Researcher: The target is a thioredoxin from Fundidesulfovibrio, and the site mixes oily side chains with polar groups and exposed loop backbone. A binder has to cover the oily parts while offering hydrogen bonds to any polar atoms it buries.

The target sequence is: MSDTLKVTCPHCHTRNRVLKGKELAAECGKCHGSLFPGKPVDLTEADFARHVQETDVPLLVDFWAPWCGPCRGMANAYEEVARRLEPEIRAAKVNTETEQILAAQMGIRSVPTLILFKNGKAVDSISGALDANNLESWARSRAMY

The starting minibinder, of 85 residues, is: HPEPLDYDPKLMARIRRLYREFKRDLRAYFREHGIRKREDEEYSEEDKELIEEFFERNPRHRRFAFVVYTGGGRAFEEFYEKYLQ

Predicted complex (target, then binder):
């Protein structure tokens, strides 16, 4: 059983290994930024796969759009949930207006859509805005699978 | 509640062409390097390094990287065939 976790840097996307139990103090070996900054990481088509594949930390992803009212209404709750979930779950966001290929590849038909990824695979998804408590509960429940 | 996300048909046609180019180049690369994966198996660490080299050499294809790594390719192909043609 390994004493370390693989964690993708939210700033430069480099793979890191961190000691279990010391995640919140961990810094990226390349860019020296905090590996768990307590806020969602903005992902693009170029860096998305590394955040799903090169991590032992489950990833919650909010697929959103700037024109989407419910997305904007959820934004503050999502920021808070990102802070609550770290280091157990990484929160990320994908802007479907700029990352249209990724949105299509994930089969996104409506926004906001939340997907939980674990062990390189999508575990479950849900569409529609949730408040902070329901977001947190949903993410933690799905990460247990 | 959730708002429908409508895809531009011209953009989707461009994505279809880019995806076909990506698949062609990826298949040639896998053949060249002997990379094989049974369904539901993970790539070896050696093969993952080769795949990252593919994307480093072909940055225009990196937008499709999750198809290779996450198993999302089947879902994307099904979505494309049903909704984006």
């Amino acid at each position: 059983m390994s004493d370390t976790l693989k964690v993708t840097c939210p700033h430069c996307h480099t793979r890191n290994r961190v000691l279990k139990g010391k995640e919140l103090a961990a810094e990226c070996g390349k860019c020296h930024g905090s590996l768990f900054p307590g806020k969602p990481v903005d992902l693009t088509e170029a860096d998305f796969a590394r955040h799903v594949q090169e991590t032992d930390v489950p990833l919650l992803v909010d697929f959103w759009a700037p024109w989407c009212g419910p997305c904007r209404g959820m934004a503050n709750a999502y920021e808070e949930v990102a802070r609550r979930l770290e280091p157990e779950i990484r929160a990320a966001k994908v802007n479907t207006e700029t990352e249209q290929i990724l949105a299509a590849q994930m089969g996104i038909r409506s926004v906001p859509t939340l997907i939980l990824f674990k062990n390189g695979k999508a575990v479950d998804s849900i569409s529609g805005a949730l408040d902070a408590n329901n977001l947190e509960s949903w993410a933690r429940s799905r990460a247990m699978y | 509640h959730p708002e429908p996300l409508d895809y531009d048909p011209k953009l989707m046609a461009r994505i279809r062409r880019l995806y076909r180019e990506f698949k062609r180049d990826l298949r040639a690369y896998f053949r060249e390097h002997g990379i094989r994966k049974r369904e539901d198996e993970e790539y070896s660490e050696e093969d993952k390094e080769l795949i990252e080299e593919f994307f480093e050499r072909n940055p225009r294809h990196r937008r499709f990287a999750f198809v290779v790594y996450t198993g999302g390719g089947r879902a994307f192909e099904e979505f494309y065939e049903k909704y984006l043609q």

Modeller: All the structures and binding effects here are computed, not measured, and may be mistaken. Each trial edits the incumbent, the best design so far.

Researcher: Binder Glu3 lies against target Trp67 and Pro70, with a backbone hydrogen bond to Val111. After E3N, how well does it bind?

Modeller: Probably far less well, the prediction says. No reliable pose emerges, so I can only infer that asparagine is too short to replace glutamate's packing.

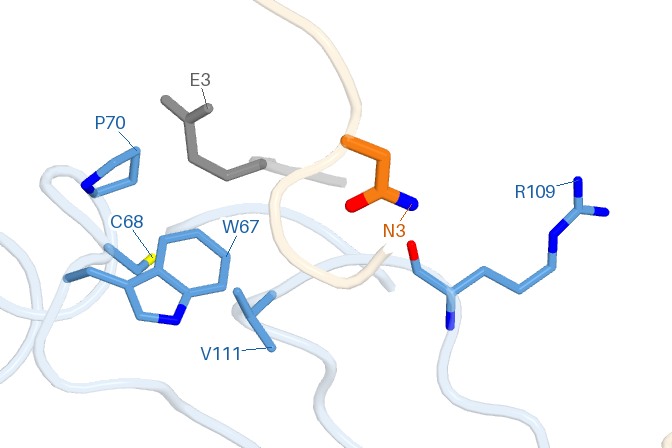
E3N on the earlier pose near target Trp67, Pro70 and Val111, with the old side chain gray, the new one orange and target residues blue. The close-ups each come from a single predicted structure, whose polar contacts are dashed; the description keeps to bonds found in a majority of the models.

Researcher: Could E3H, replacing that same glutamate, cost the binder some grip?

Modeller: Yes, the predicted grip loosens sharply, and the placement is again uncertain. A ring might seem a natural partner for tryptophan, but glutamate's flexible reach or charge apparently suits this spot better.

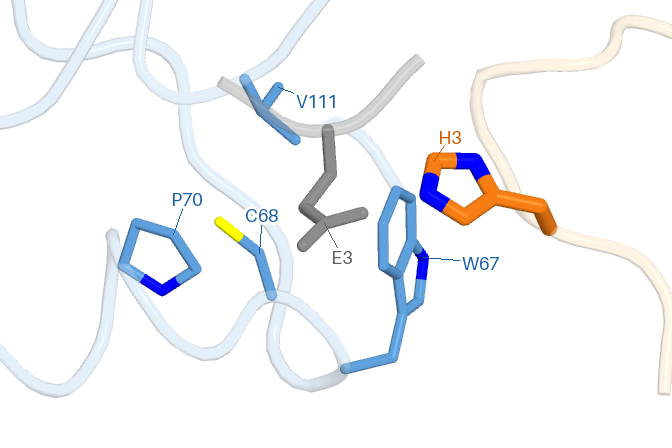
E3H on the earlier pose, near target Trp67, Pro70 and Val111.

Researcher: Binder Leu11 touches target Gln100, Glu52 grazes target Arg50, and Tyr83 rests on target Arg109. What is the net effect of L11F, E52S and Y83F together?

Modeller: A net loss in predicted binding. Phe11 still meets Gln100, but Ser52 and Phe83 have no lasting contact. Tyrosine's hydroxyl may help it stay beside the arginine, though no single edit can be blamed.

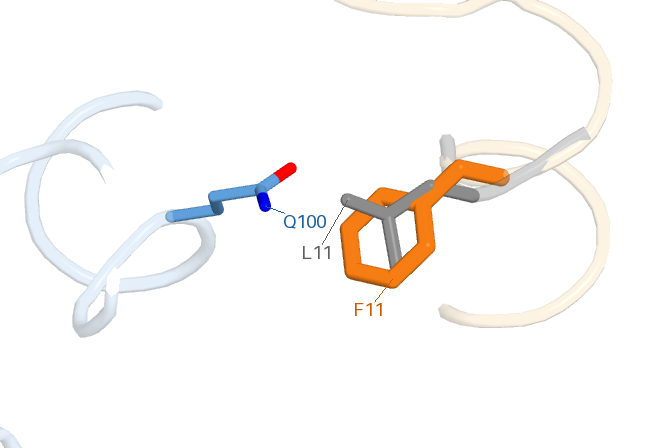
L11F beside target Gln100.

Researcher: Binder Leu5, in the N-terminal loop, touches target Thr96 and Ile108 and pairs its backbone with Arg109. How well does the L5I variant bind?

Modeller: About as well as before, by prediction, so the incumbent stays. Ile5 keeps those contacts and adds packing against target Trp67, Arg109 and Val111. Touching more residues does not automatically improve a design.

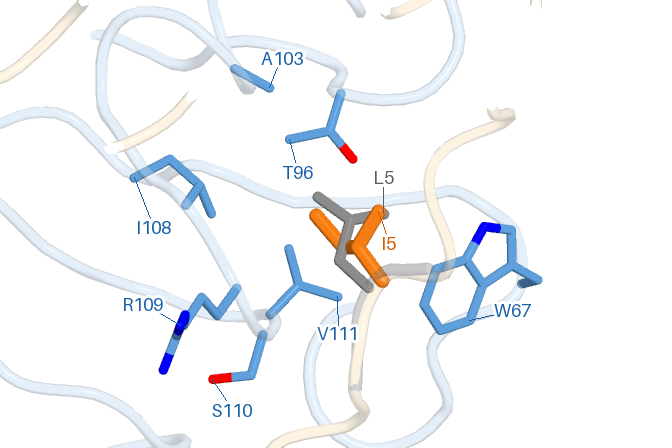
L5I among target Trp67, Thr96, Ile108, Arg109 and Val111.

Researcher: Binder Pro4 only brushes target Trp67, Arg109 and Ser110. Could P4Q weaken the grip?

Modeller: No, the modelled grip stays much the same, and the edit is not kept. Gln4 brushes the same residues, while binder Leu11 loses target Gln100. Proline's rigid ring seems dispensable here.

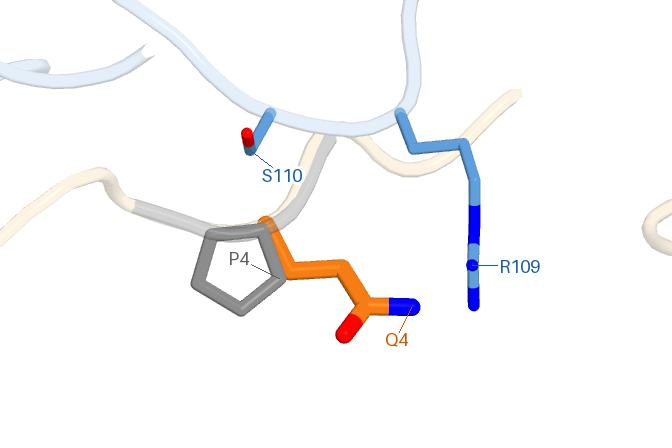
P4Q beside target Arg109 and Ser110.

Researcher: Phe64, in the binder's third helix, rests on target Ile101. What is the net effect of F64R?

Modeller: A large predicted loss, with no dependable pose. Putting a charge beside a hydrocarbon side chain is plausibly costly, since isoleucine cannot replace the water that arginine gives up.

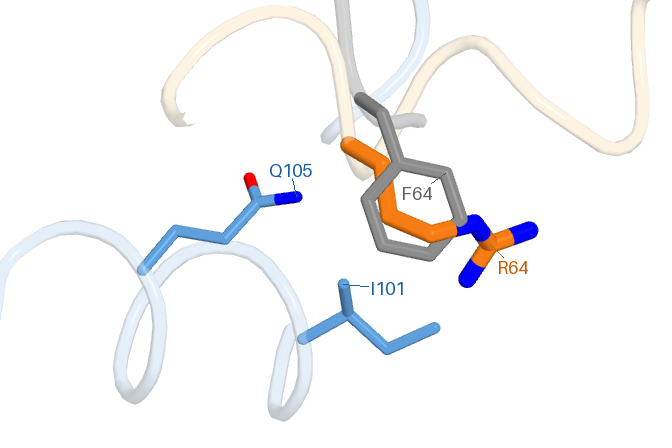
F64R on the earlier pose, near target Ile101 and Gln105.

Researcher: Phe79, in the binder's fourth helix, covers target Ala104, Gly107 and Arg109. After F79M, how well does the design bind?

Modeller: It is expected to bind far less well, and its placement is unresolved. Alanine and glycine leave a shallow surface, which a flat ring probably covers better than flexible methionine does.

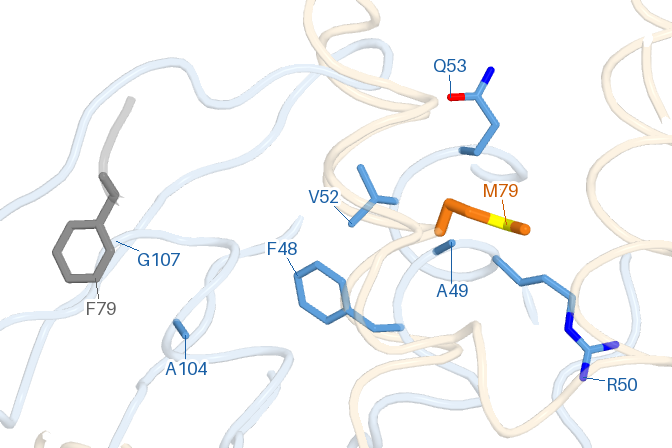
F79M on the earlier pose, with target residues including Ala104 and Gly107.

Researcher: Binder Leu5 sits against target Thr96 and Ile108. In the second helix, Lys48 skims target Gln53 and Glu54, and Glu52 skims target Arg50. Could L5E, K48E and E52D cost some grip?

Modeller: Yes, the computed grip loosens, and the pose moves. Glu5 retains a hydrogen bond to target Arg109 but loses the packing, and Glu48 has no stable contact. Asp52 forms a salt bridge with target Arg15 but approaches the like-charged Glu54. A charge in leucine's oily seat is a likely cause, though it is not isolated.

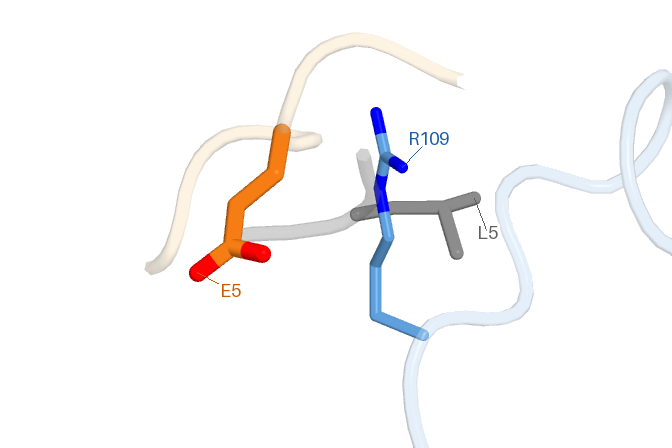
L5E beside target Arg109, with the old binder laid onto the new pose.

Researcher: Back at binder Pro4, lightly touching target Trp67, Arg109 and Ser110, what is the net effect of P4I?

Modeller: A predicted loss, without a trustworthy pose. Since glutamine is tolerated, isoleucine's oiliness or its branching next to the backbone may disturb the loop.

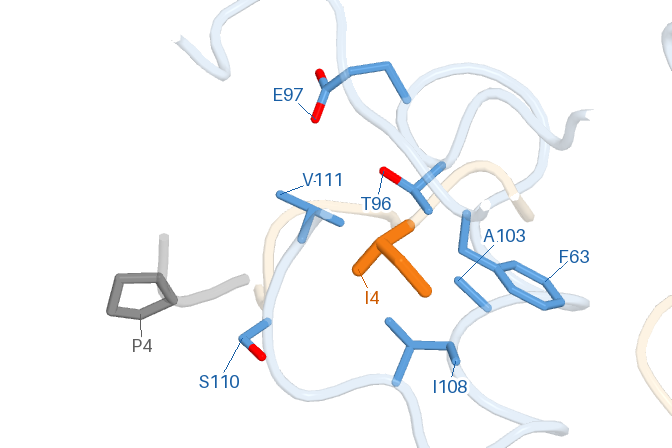
P4I on the earlier pose, with target Thr96, Ile108, Ser110 and Val111.

Researcher: Phe66, in the binder's third helix, contacts target Phe48, Ala49 and Met106. After F66T, how well does it bind?

Modeller: Better, according to the prediction, and this becomes the incumbent. Thr66 still touches Phe48 and Met106. Elsewhere, target Gln100 gains packing from binder Tyr7 and a backbone hydrogen bond from Asp8. A smaller, partly polar side chain may let the binder settle more comfortably.

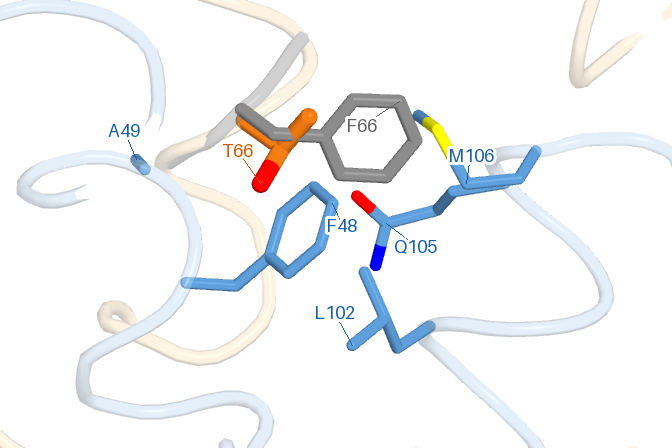
F66T near target Phe48, Ala49 and Met106.

Researcher: With Thr66 in place, binder Leu5 still meets target Thr96, Ile108 and the Arg109 backbone. Could L5I cost this design some grip?

Modeller: Yes, the predicted grip loosens greatly, and no convincing pose remains. The same edit was neutral before, so its effect seems to depend on the rest of the binder. The contacts don't say why.

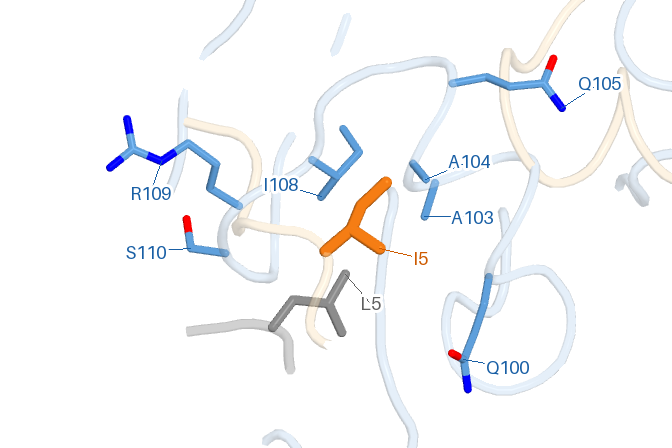
L5I on the earlier pose, near target Ile108, Arg109 and Ser110.

Researcher: Binder Pro4 grazes target Trp67, Arg109 and Ser110, Leu11 touches target Gln100, and Thr70, in the third helix, just reaches target Gly120. What is the net effect of P4E, L11F and T70L?

Modeller: A net gain in predicted binding, and all three carry forward. Glu4 remains peripheral, while Phe11 spans target Gln100 and Ile101. Leu70 nestles against target Phe48, Ala49, Val52 and Gln53 and pairs its backbone with Ala122. Binder Leu5 also adds packing on target Trp67, Arg109 and Val111, though binder Arg63 leaves Ile101. Leucine on a largely oily patch is an appealing explanation, but the credit belongs to the group.

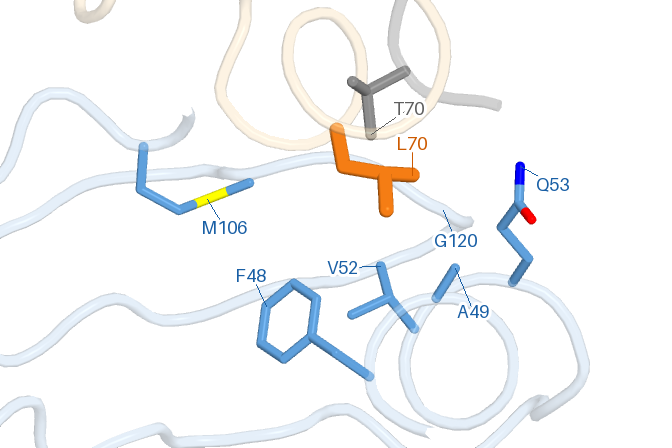
T70L with target Phe48, Ala49, Val52, Gln53 and Gly120.

Researcher: Binder Glu3 still lies on target Trp67 and Pro70 and bonds to Val111. How well does the design bind after E3G?

Modeller: Far less well, in the prediction. Gly3 keeps the backbone bond but loses the packing, and binder Phe64 loses a hydrogen bond to target Gln105. Together with asparagine and histidine, this suggests that glutamate's side chain itself matters.

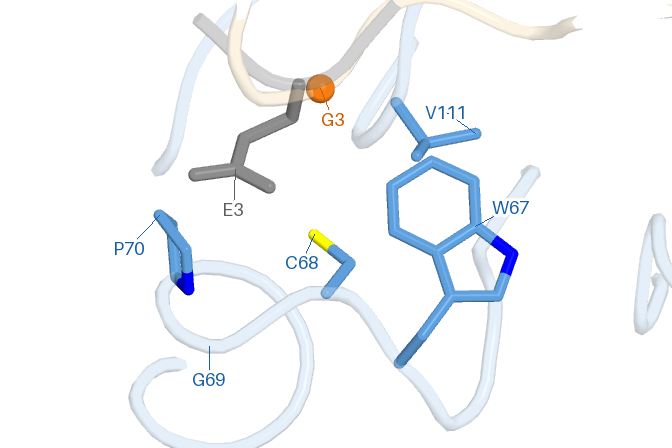
E3G near target Trp67, Pro70 and Val111.

Researcher: In this incumbent, binder Thr66 only skims target Gln53. Could T66V loosen the grip?

Modeller: Yes, the modelled grip is much weaker. Val66 touches target Phe48, but the binder shifts, and its Tyr7 loses hydrogen bonds to the backbone of target Ala103 and Ile108. Valine is nearly threonine's shape, so the hydroxyl may help set the pose, and small size alone seems insufficient.

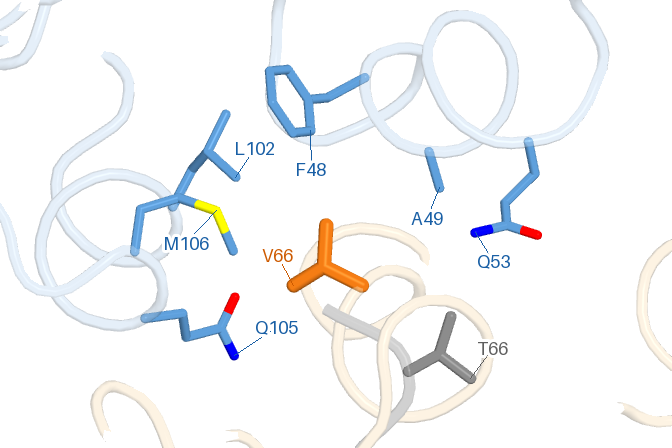
T66V near target Phe48, Gln53 and Met106.

Researcher: Binder Leu5 now contacts target Trp67, Thr96, Ile108, Arg109 and Val111. What is the net effect of L5I here?

Modeller: A predicted gain, giving a new incumbent. Ile5 keeps those partners and the backbone bond to Arg109 and adds target Ser110, while binder Met12 reaches target Ala104. This edit has now been neutral, very harmful and helpful. Presumably isoleucine's shape pays off only when its surroundings seat the loop suitably.

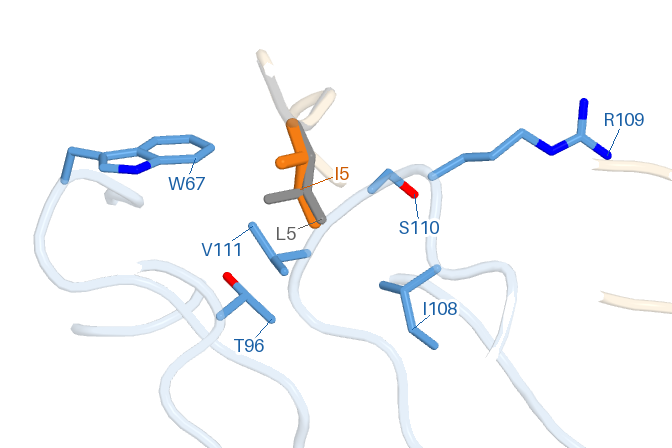
L5I among target Trp67, Thr96, Ile108, Arg109, Ser110 and Val111.

Researcher: Binder Pro2 rests on target Ser127 and Gly128. After P2L, how well does it bind?

Modeller: The expectation is far weaker binding. Leu2 touches target Ser110 and Ser127, but the pose changes. Binder Ile5 loses Ser110, and Tyr7 and Asp8 lose target Gln100. Compact, rigid proline may keep the whole loop aligned.

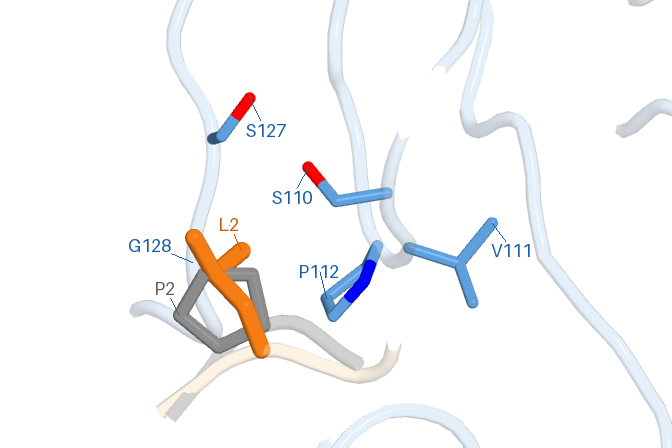
P2L near target Ser110, Ser127 and Gly128.

Researcher: Val68, in the binder's third helix, leans on target Gln105. Could V68I cost some grip?

Modeller: Yes, the computed grip loosens a great deal. Ile68 still meets Gln105, and binder Val67 gains target Met106. However, Ile5 loses target Ser110, and Tyr7 loses target Gln100 and a hydrogen bond to Ala104. The extra bulk may strain the fit farther away.

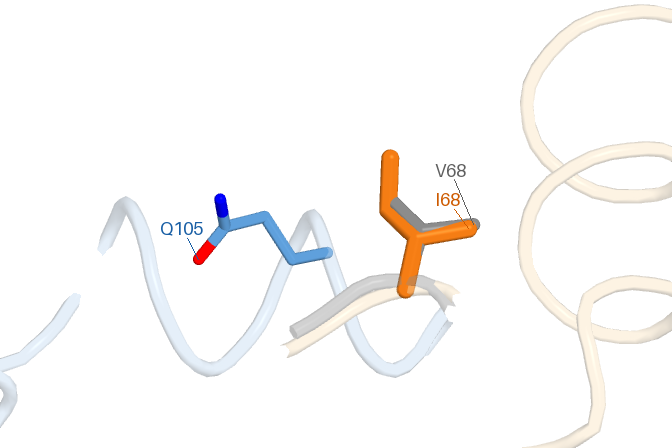
V68I beside target Gln105.

Researcher: Glu56, in the binder's second helix, makes no persistent target contact. What is the net effect of E56D?

Modeller: A large loss in predicted binding. Asp56 has no steady partner either, so direct contacts don't explain it. Binder Tyr7 loses its bond to target Ala104, Met12 leaves that residue, and Val68 leaves target Gln105. Aspartate favors helices less than glutamate does, which might unsettle the scaffold.

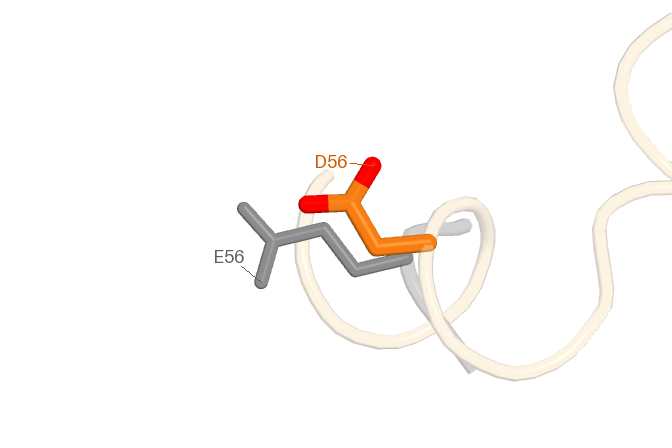
E56D with the old binder laid onto the new pose and no target residue close enough to draw.

Researcher: Which design is best overall?

Modeller: The one carrying P4E, L5I, L11F, F66T and T70L. It is predicted to bind far better than the starting design, and its modelled interface is confident.

Its sequence is: HPEEIDYDPKFMARIRRLYREFKRDLRAYFREHGIRKREDEEYSEEDKELIEEFFERNPRHRRFATVVYLGGGRAFEEFYEKYLQ

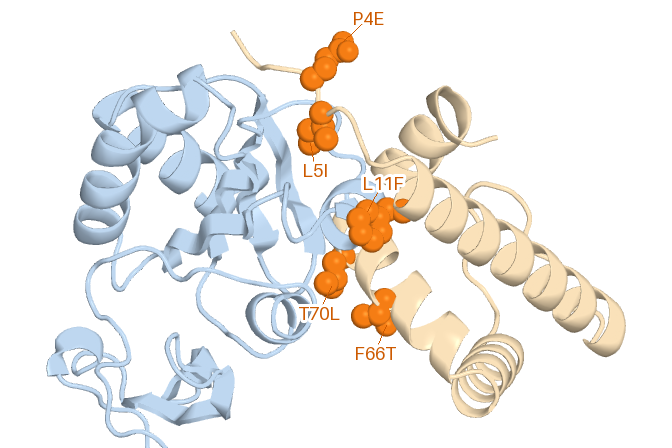
The final complex, with the target pale blue, the binder pale orange and side chains that differ from the start as orange spheres.

Researcher: What does this target want from a binder?

Modeller: The predictions favor a binder loop that pairs its backbone with target Arg109 and Val111. Along it, they favor rigid Pro2, Glu3 against target Trp67 and Pro70, and a branched hydrophobic residue at position 5, with isoleucine preferred only in the final setting. Binder Tyr7 hydrogen-bonds to target backbone, and several poorer variants lose some of that bonding. Position 4 accepts glutamine or, alongside other edits, glutamate.

On the binder's helices, they favor aromatic Phe64 and Phe79, small polar Thr66 and compact Val68. The best design also puts Leu70 on the patch around target Phe48 and Val52, and Phe11 on target Gln100 and Ile101, though their separate contributions are unknown.

The predictions argue against replacing Pro2 or Glu3, using isoleucine at position 4, enlarging Val68, removing Thr66's hydroxyl, and putting charge at position 64 or, less certainly, position 5. Even a conservative edit away from the interface, such as E56D, can be costly, so each edit needs judging in the design that will carry it.